Researcher: The target is H/ACA ribonucleoprotein complex subunit 2, from Oligohymenophorea.

Target sequence: MSDTEGVQQETQLYVSPIANPIAPAKLEKKILKLTKKQVKTKNIKRGVKEVVKAIRKGATGVCIMAADISPPDVLSHIPVICESKDIPYAFVKSRMELGTAAETKKPTSVVLLTAPENAKTLKKYNSIHEKVKSINPYF

Starting nanobody: EVQLVESGGGLVQPGRSLTLSCAASGSISSISVRGWYRQAPGKQRELVAAIFEDDTFYADSVKGRFTISRDNAKNSIYLQMNSLRPEDTALYYCARLDLDDEIKLYWGQGTQVTVSS

Backbone model:
Amino acid sequence: MSDTEGVQQETQLYVSPIANPIAPAKLEKKILKLTKKQVKTKNIKRGVKEVVKAIRKGATGVCIMAADISPPDVLSHIPVICESKDIPYAFVKSRMELGTAAETKKPTSVVLLTAPENAKTLKKYNSIHEKVKSINPYF
Amino acid sequence: EVQLVESGGGLVQPGRSLTLSCAASGSISSISVRGWYRQAPGKQRELVAAIFEDDTFYADSVKGRFTISRDNAKNSIYLQMNSLRPEDTALYYCARLDLDDEIKLYWGQGTQVTVSS
């Protein structure tokens, strides 16, 4: 797939054609910080297989994908699944950064952040959930 | 392994209709996202329509004109394309993302739809 309008061309950072919406820089920073915190509380699913399995079993949350995936073919279907299950989603710029935040040893293309029990973390989660929902044109 | 075979493309005049079919064979998963993509020359491949469980999705450019449907007994999906326009001219691909224990994406070979007067 070719790149999306407004961010496309090899001279810019690679952005997958499916990467809509891309989180603005401030939101992206908050997303990555929350991701790291939710690894500690085990409120995260990492990778396409875990994320899809969790959603099929009725998990809810906020789905975060990497915009720099090539080829994007598998990820191009995750938004359809998320929209079907009322799960807000957005893209961050880099699978390397997402993987670092998710504390994996490898680039990570998708995570599902689930609602944590800790009240302070839940407040941050709810804020991000609403912001991701607000920037997503399908919600 | 899954194979997808598209059919139904052709040359038609604006305002006419076509039905595309996609039959899947092989090791078919019971849970999948199935859909139609299209790619016009010089353009990016775009999702046209998809179906997952009982939910359907359509690109804004085709809403109200195109309908995706399925026949699970035949492992098939269909795209009914009404009120065709020249801008619908493209190579149309069937895609299937199987969601069982192994996540696998399959593409068909594509079928050409040309809308011209």
């Amino acid at each position: 797939m070719s790149d999306t309008e407004g961010v496309q061309q090899e001279t810019q950072l690679y952005v997958s054609p499916i990467a809509n919406p891309i989180a603005p820089a401030k939101l992206e920073k908050k997303i990555l910080k929350l991701t790291k915190k939710q690894v500690k509380t085990k409120n995260i699913k990492r990778g396409v297989k875990e994320v899809v399995k969790a959603i099929r079993k009725g998990a809810t949350g906020v789905c975060i994908m990497a915009a720099d995936i090539s080829p994007p073919d598998v990820l191009s279907h995750i938004p359809v699944i998320c929209e079907s299950k009322d799960i807000p989603y957005a893209f961050v710029k880099s699978r390397m950064e997402l993987g670092t935040a998710a504390e994996t040893k490898k680039p990570t293309s998708v995570v599902l952040l689930t609602a944590p029990e800790n009240a302070k973390t839940l407040k941050k989660y709810n804020s991000i959930h609403e912001k991701v929902k607000s920037i997503n044109p399908y919600f | 392994e899954v194979q997808l075979v598209e059919s139904g493309g052709g040359l038609v005049q604006p305002g006419r209709s076509l039905t595309l079919s996609c039959a899947a064979s092989g090791s078919i998963s019971s849970i999948s996202v199935r859909g139609w993509y299209r790619q016009a020359p010089g353009k990016q491949r775009e999702l046209v329509a998809a179906i997952f469980e009982d939910d359907t999705f359509y690109a804004d450019s085709v809403k109200g004109r195109f309908t995706i449907s399925r026949d699970n007994a035949k492992n098939s999906i269909y795209l009914q394309m009404n009120s065709l326009r020249p801008e619908d001219t493209a190579l149309y691909y069937c895609a299937r993302l199987d969601l069982d224990d192994e996540i696998k994406l399959y593409w068909g070979q594509g079928t050409q739809v040309t809308v011209s007067s």

Modeller: All structures and binding outcomes here are computed predictions, not measurements.

Researcher: Numbering sequentially along each chain, what does Leu99Trp do in the binder's CDR3?

Modeller: Predicted affinity decreases sharply. Leu99 rests against target Val52 and Ile81, with a backbone hydrogen bond to Arg56, whereas the mutant cannot be placed reliably. The indole may be too bulky for this hydrophobic patch.

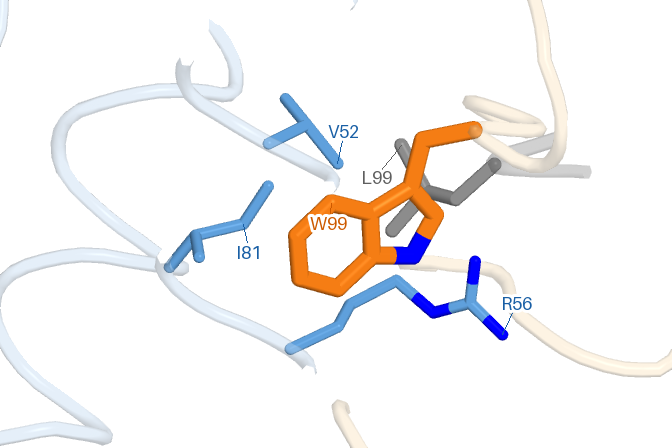
Leu99Trp overlaid on the earlier pose, with the old side chain gray, the new one orange, and target Val52, Arg56 and Ile81 blue. Each close-up shows one of several predicted models, with close polar atoms joined by dashes; the text counts only contacts that most of the models share.

Researcher: And Ile103Trp, in the same loop?

Modeller: This mutant is expected to be a much weaker binder. Ile103 lies against target Val48, Lys49 and Val52. With tryptophan, no dependable binding arrangement emerges, which suggests that a compact aliphatic group fits better.

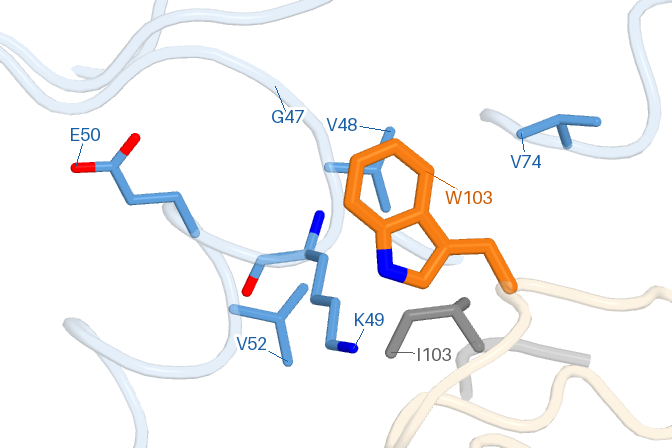
Ile103Trp beside target Val48, Lys49, Val52 and Val74.

Researcher: What about Phe52Gly in CDR2?

Modeller: The modelled interface deteriorates badly. Phe52 covers target Ile81 and Ser84, and the mutant's placement is uncertain. Glycine removes the ring and makes the backbone more flexible, and either could be responsible.

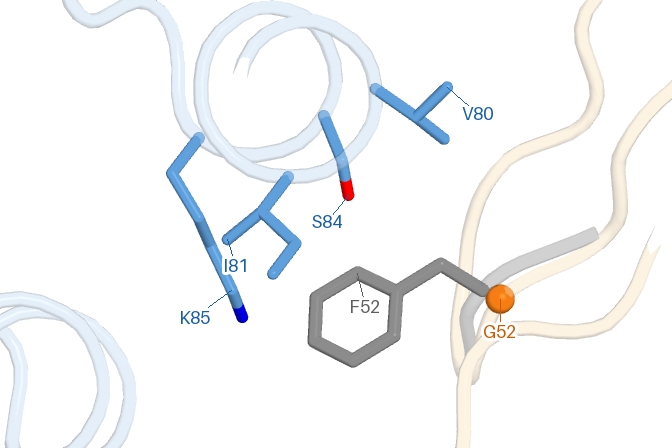
Phe52Gly overlaid on the earlier pose, with target Val80, Ile81, Ser84 and Lys85.

Researcher: How does Phe57Lys fare, also in CDR2?

Modeller: Predicted affinity increases, and this mutant becomes the incumbent, the design that further substitutions build on. Phe57 touched target Glu83 and Tyr138. Lysine runs along Pro79, Val80 and Glu83, forms a salt bridge with Glu83 and hydrogen-bonds to Tyr89. Binder Phe52 also gains contact with target Val80. Lysine probably suits the site because its hydrocarbon stem covers nonpolar surface while its tip pairs with the acid.

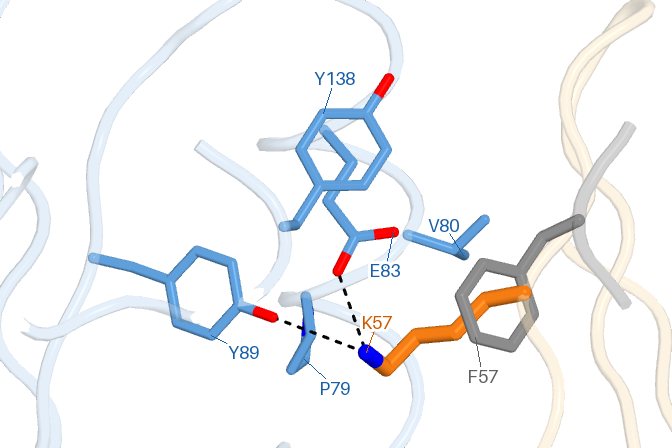
Phe57Lys among target Pro79, Val80, Glu83, Tyr89 and Tyr138.

Researcher: What happens with Val33Leu in CDR1?

Modeller: It is predicted to impair binding severely. Leucine meets the same target residues as valine, His77, Val80 and Ile81, but binder Lys57 loses its hydrogen bond to target Tyr89. The longer side chain may nudge the binder out of position, though the contacts hardly explain so large a drop.

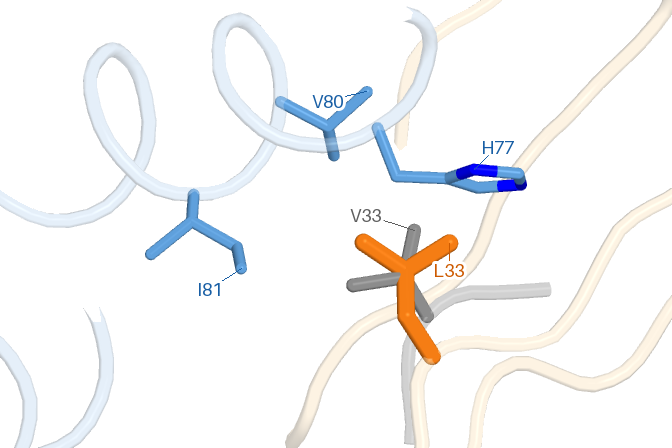
Val33Leu against target His77, Val80 and Ile81.

Researcher: And Lys57Leu?

Modeller: Predicted affinity decreases steeply. Leucine keeps contact with target Pro79 and Val80 and reaches Tyr138, but gives up the Glu83 salt bridge and the Tyr89 hydrogen bond. A new hydrogen bond from binder Glu53 to target Ser84 apparently cannot make up for the missing charged tip.

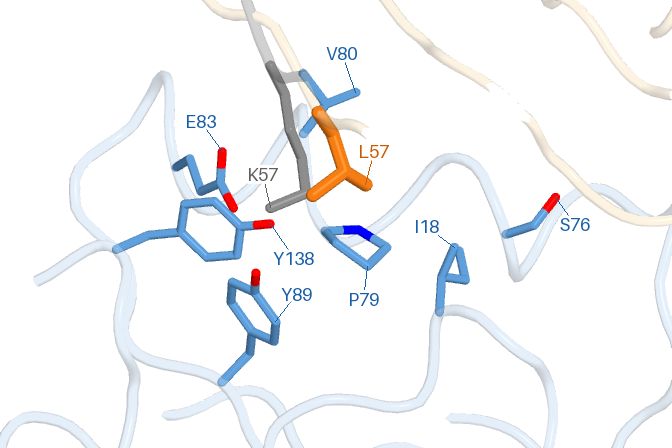
Lys57Leu with target Pro79, Val80, Glu83, Tyr89 and Tyr138.

Researcher: What does Lys57Arg give?

Modeller: The modelled interface deteriorates, so lysine stays. Arginine retains the bonds to target Glu83 and Tyr89, but leans on Tyr138 in place of Glu83, and binder Ala50 loses contact with target Val80. The charge probably makes this setback smaller than leucine's, while the broader guanidinium group may fit less neatly than lysine's amine.

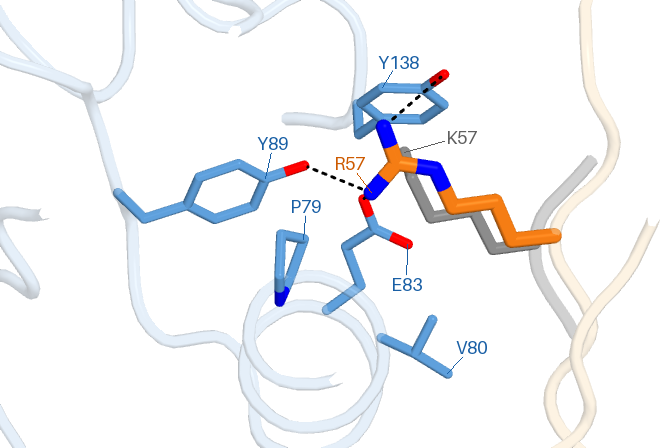
Lys57Arg with target Pro79, Val80, Glu83, Tyr89 and Tyr138.

Researcher: How about Glu102Arg in CDR3?

Modeller: The mutant is expected to be a far weaker binder. Glu102 has no consistent partner on the target, yet with arginine the complex is poorly defined. Direct contacts do not explain this. Reversing the charge might repel nearby target Lys49 or disturb the loop.

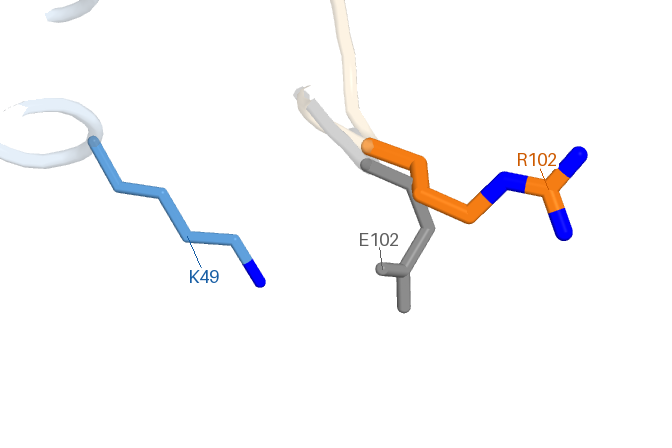
Glu102Arg overlaid on the earlier pose, near target Lys49.

Researcher: What does Leu99Trp do now that the binder carries Lys57?

Modeller: Again, predicted affinity decreases greatly. This time tryptophan keeps leucine's contacts with target Val52 and Ile81 and the backbone bond to Arg56, and also presses against Ile55 and Arg56. Elsewhere, binder Val33 comes away from target Val80, and binder Trp107 no longer rests on target Asp73. The larger ring seems to gain local contact at the expense of the overall fit.

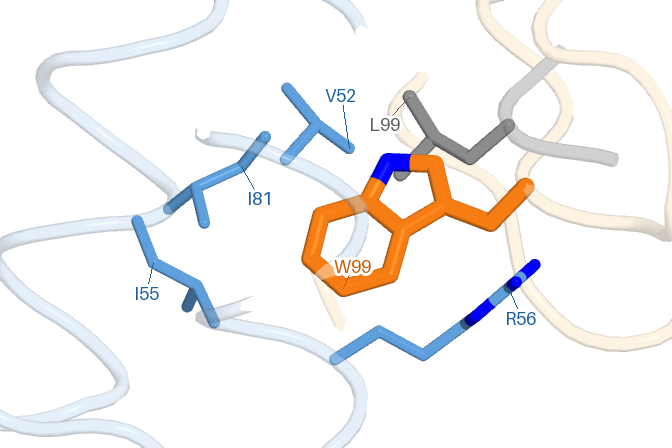
Leu99Trp with target Val52, Ile55, Arg56 and Ile81.

Researcher: And Glu102Lys?

Modeller: That substitution is predicted to impair binding heavily. The glutamate makes no lasting target contact, and the lysine mutant has no trustworthy docked position. Since both basic replacements fare badly, charge is a more plausible cause than arginine's particular shape.

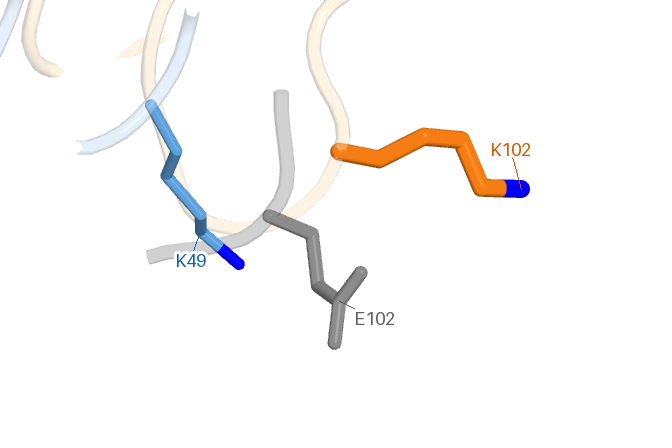
Glu102Lys near target Lys49.

Researcher: What comes of Ile31Pro in CDR1?

Modeller: The modelled interface improves, and Pro31 joins Lys57 in the incumbent. Both isoleucine and proline only graze target Arg56, but binder Leu99 now settles against that arginine. Proline restricts the backbone and may steady CDR1 in a useful shape, although its own contacts offer little explanation.

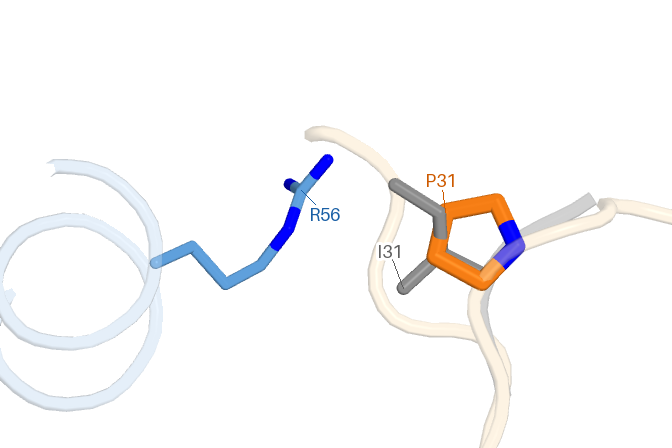
Ile31Pro beside target Arg56.

Researcher: How does Lys57Phe behave in this background?

Modeller: Predicted affinity decreases by a wide margin. Restoring phenylalanine removes the amine that bonds to target Glu83 and Tyr89, and the binder can no longer be positioned with confidence. As with leucine, this points to a preference for positive charge here.

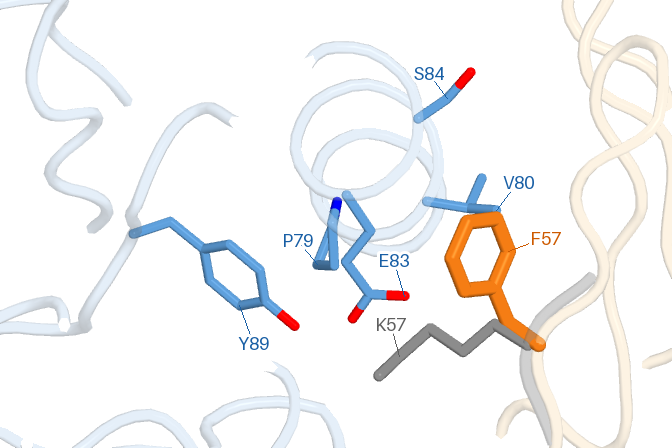
Lys57Phe overlaid on the earlier pose, with target Pro79, Val80, Glu83 and Tyr89.

Researcher: What about Asp55Tyr in CDR2?

Modeller: This mutant is expected to be a stronger binder and becomes the incumbent. Asp55 touched and hydrogen-bonded to target Ser84. Tyrosine spreads across Val80, Glu83 and Ser84 and hydrogen-bonds to Glu83. In exchange, binder Phe52 loses target Val80, and binder Lys57 loses its Pro79 contact and Tyr89 bond. Covering more of the helix and removing a negative charge near Glu83 plausibly outweigh those losses.

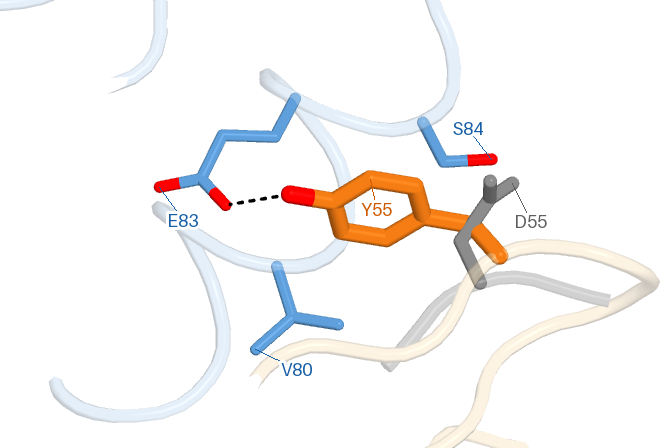
Asp55Tyr against target Val80, Glu83 and Ser84.

Researcher: And Phe52Tyr, nearby?

Modeller: Predicted affinity is essentially unchanged, so the incumbent keeps Phe52. Both rings lie on target Ile81 and Ser84, though tyrosine lacks the contact with Lys85. Taken with the glycine result, this suggests that the ring matters and the hydroxyl adds little.

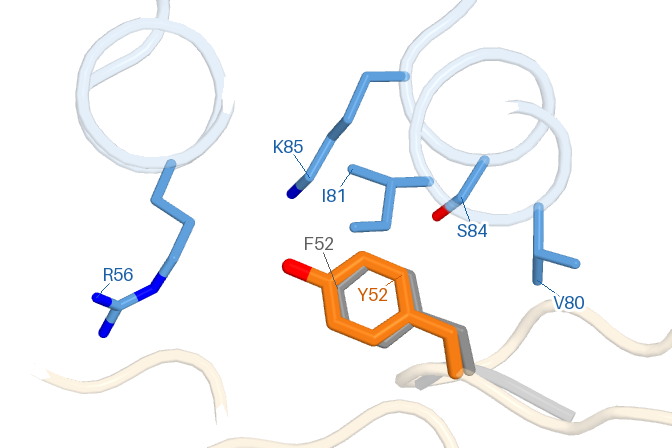
Phe52Tyr with target Ile81, Ser84 and Lys85.

Researcher: What does Asp100Thr do in CDR3?

Modeller: The modelled interface holds about level, and Asp100 stays. Either side chain only brushes target Arg56, so the negative charge seems to contribute little here.

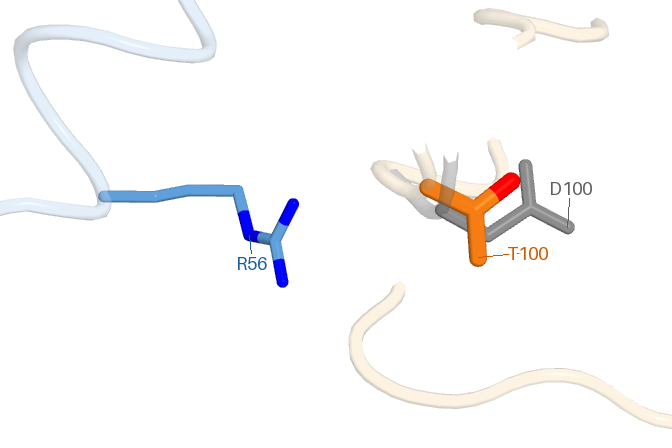
Asp100Thr beside target Arg56.

Researcher: How does Val33Met fare in CDR1?

Modeller: It is predicted to impair binding, and the incumbent stands. Methionine keeps valine's contacts with target His77 and Val80 but loses Ile81. Together with the leucine result, this suggests that short, branched valine fits the helix better than a longer hydrophobic chain.

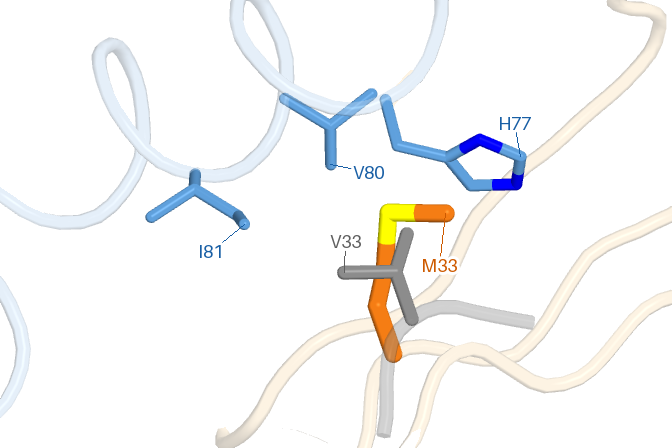
Val33Met against target His77, Val80 and Ile81.

Researcher: Which design ranks highest overall?

Modeller: The one carrying Ile31Pro+Asp55Tyr+Phe57Lys. It is expected to be a much stronger binder than the start, with moderate confidence in its predicted interface.

Final sequence: EVQLVESGGGLVQPGRSLTLSCAASGSISSPSVRGWYRQAPGKQRELVAAIFEDYTKYADSVKGRFTISRDNAKNSIYLQMNSLRPEDTALYYCARLDLDDEIKLYWGQGTQVTVSS

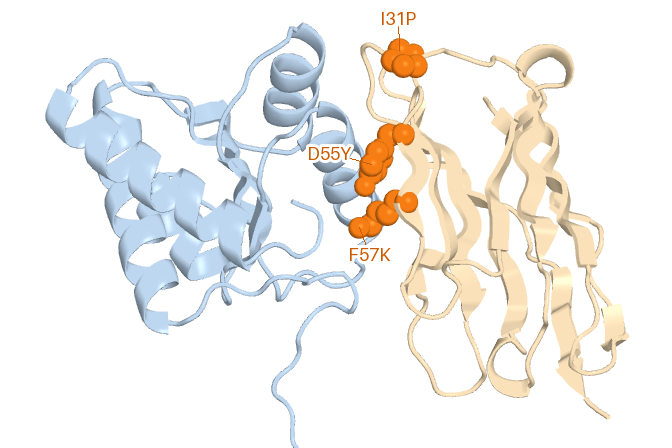
The whole final complex, with the target pale blue, the binder pale orange and the side chains of Ile31Pro+Asp55Tyr+Phe57Lys as orange spheres.

Researcher: So what does this target want from a binder?

Modeller: The predictions favor closely sized hydrophobic side chains against its helices. Binder Val33 fits target His77, Val80 and Ile81, and an aromatic ring at binder position 52 covers Ile81 and Ser84. In CDR3, aliphatic Leu99 and Ile103 share target Val52, while Leu97 and Leu105 meet His77, which also hydrogen-bonds to framework Tyr37. Those last three binder positions are not varied here, so their preferences remain open.

Around that core, the predictions favor partners for target Glu83: a positive charge at binder position 57, with lysine ahead of arginine, and a tyrosine at 55 for both surface coverage and a hydrogen bond. Binder Glu53 pairs with target Lys85, and proline is preferred to isoleucine at binder position 31, perhaps for loop shape.

On the binder, they argue against tryptophan at 99 or 103, longer chains at 33, glycine at 52, nonpolar residues at 57, and a positive charge at 102, even though that position has no steady contact with the target.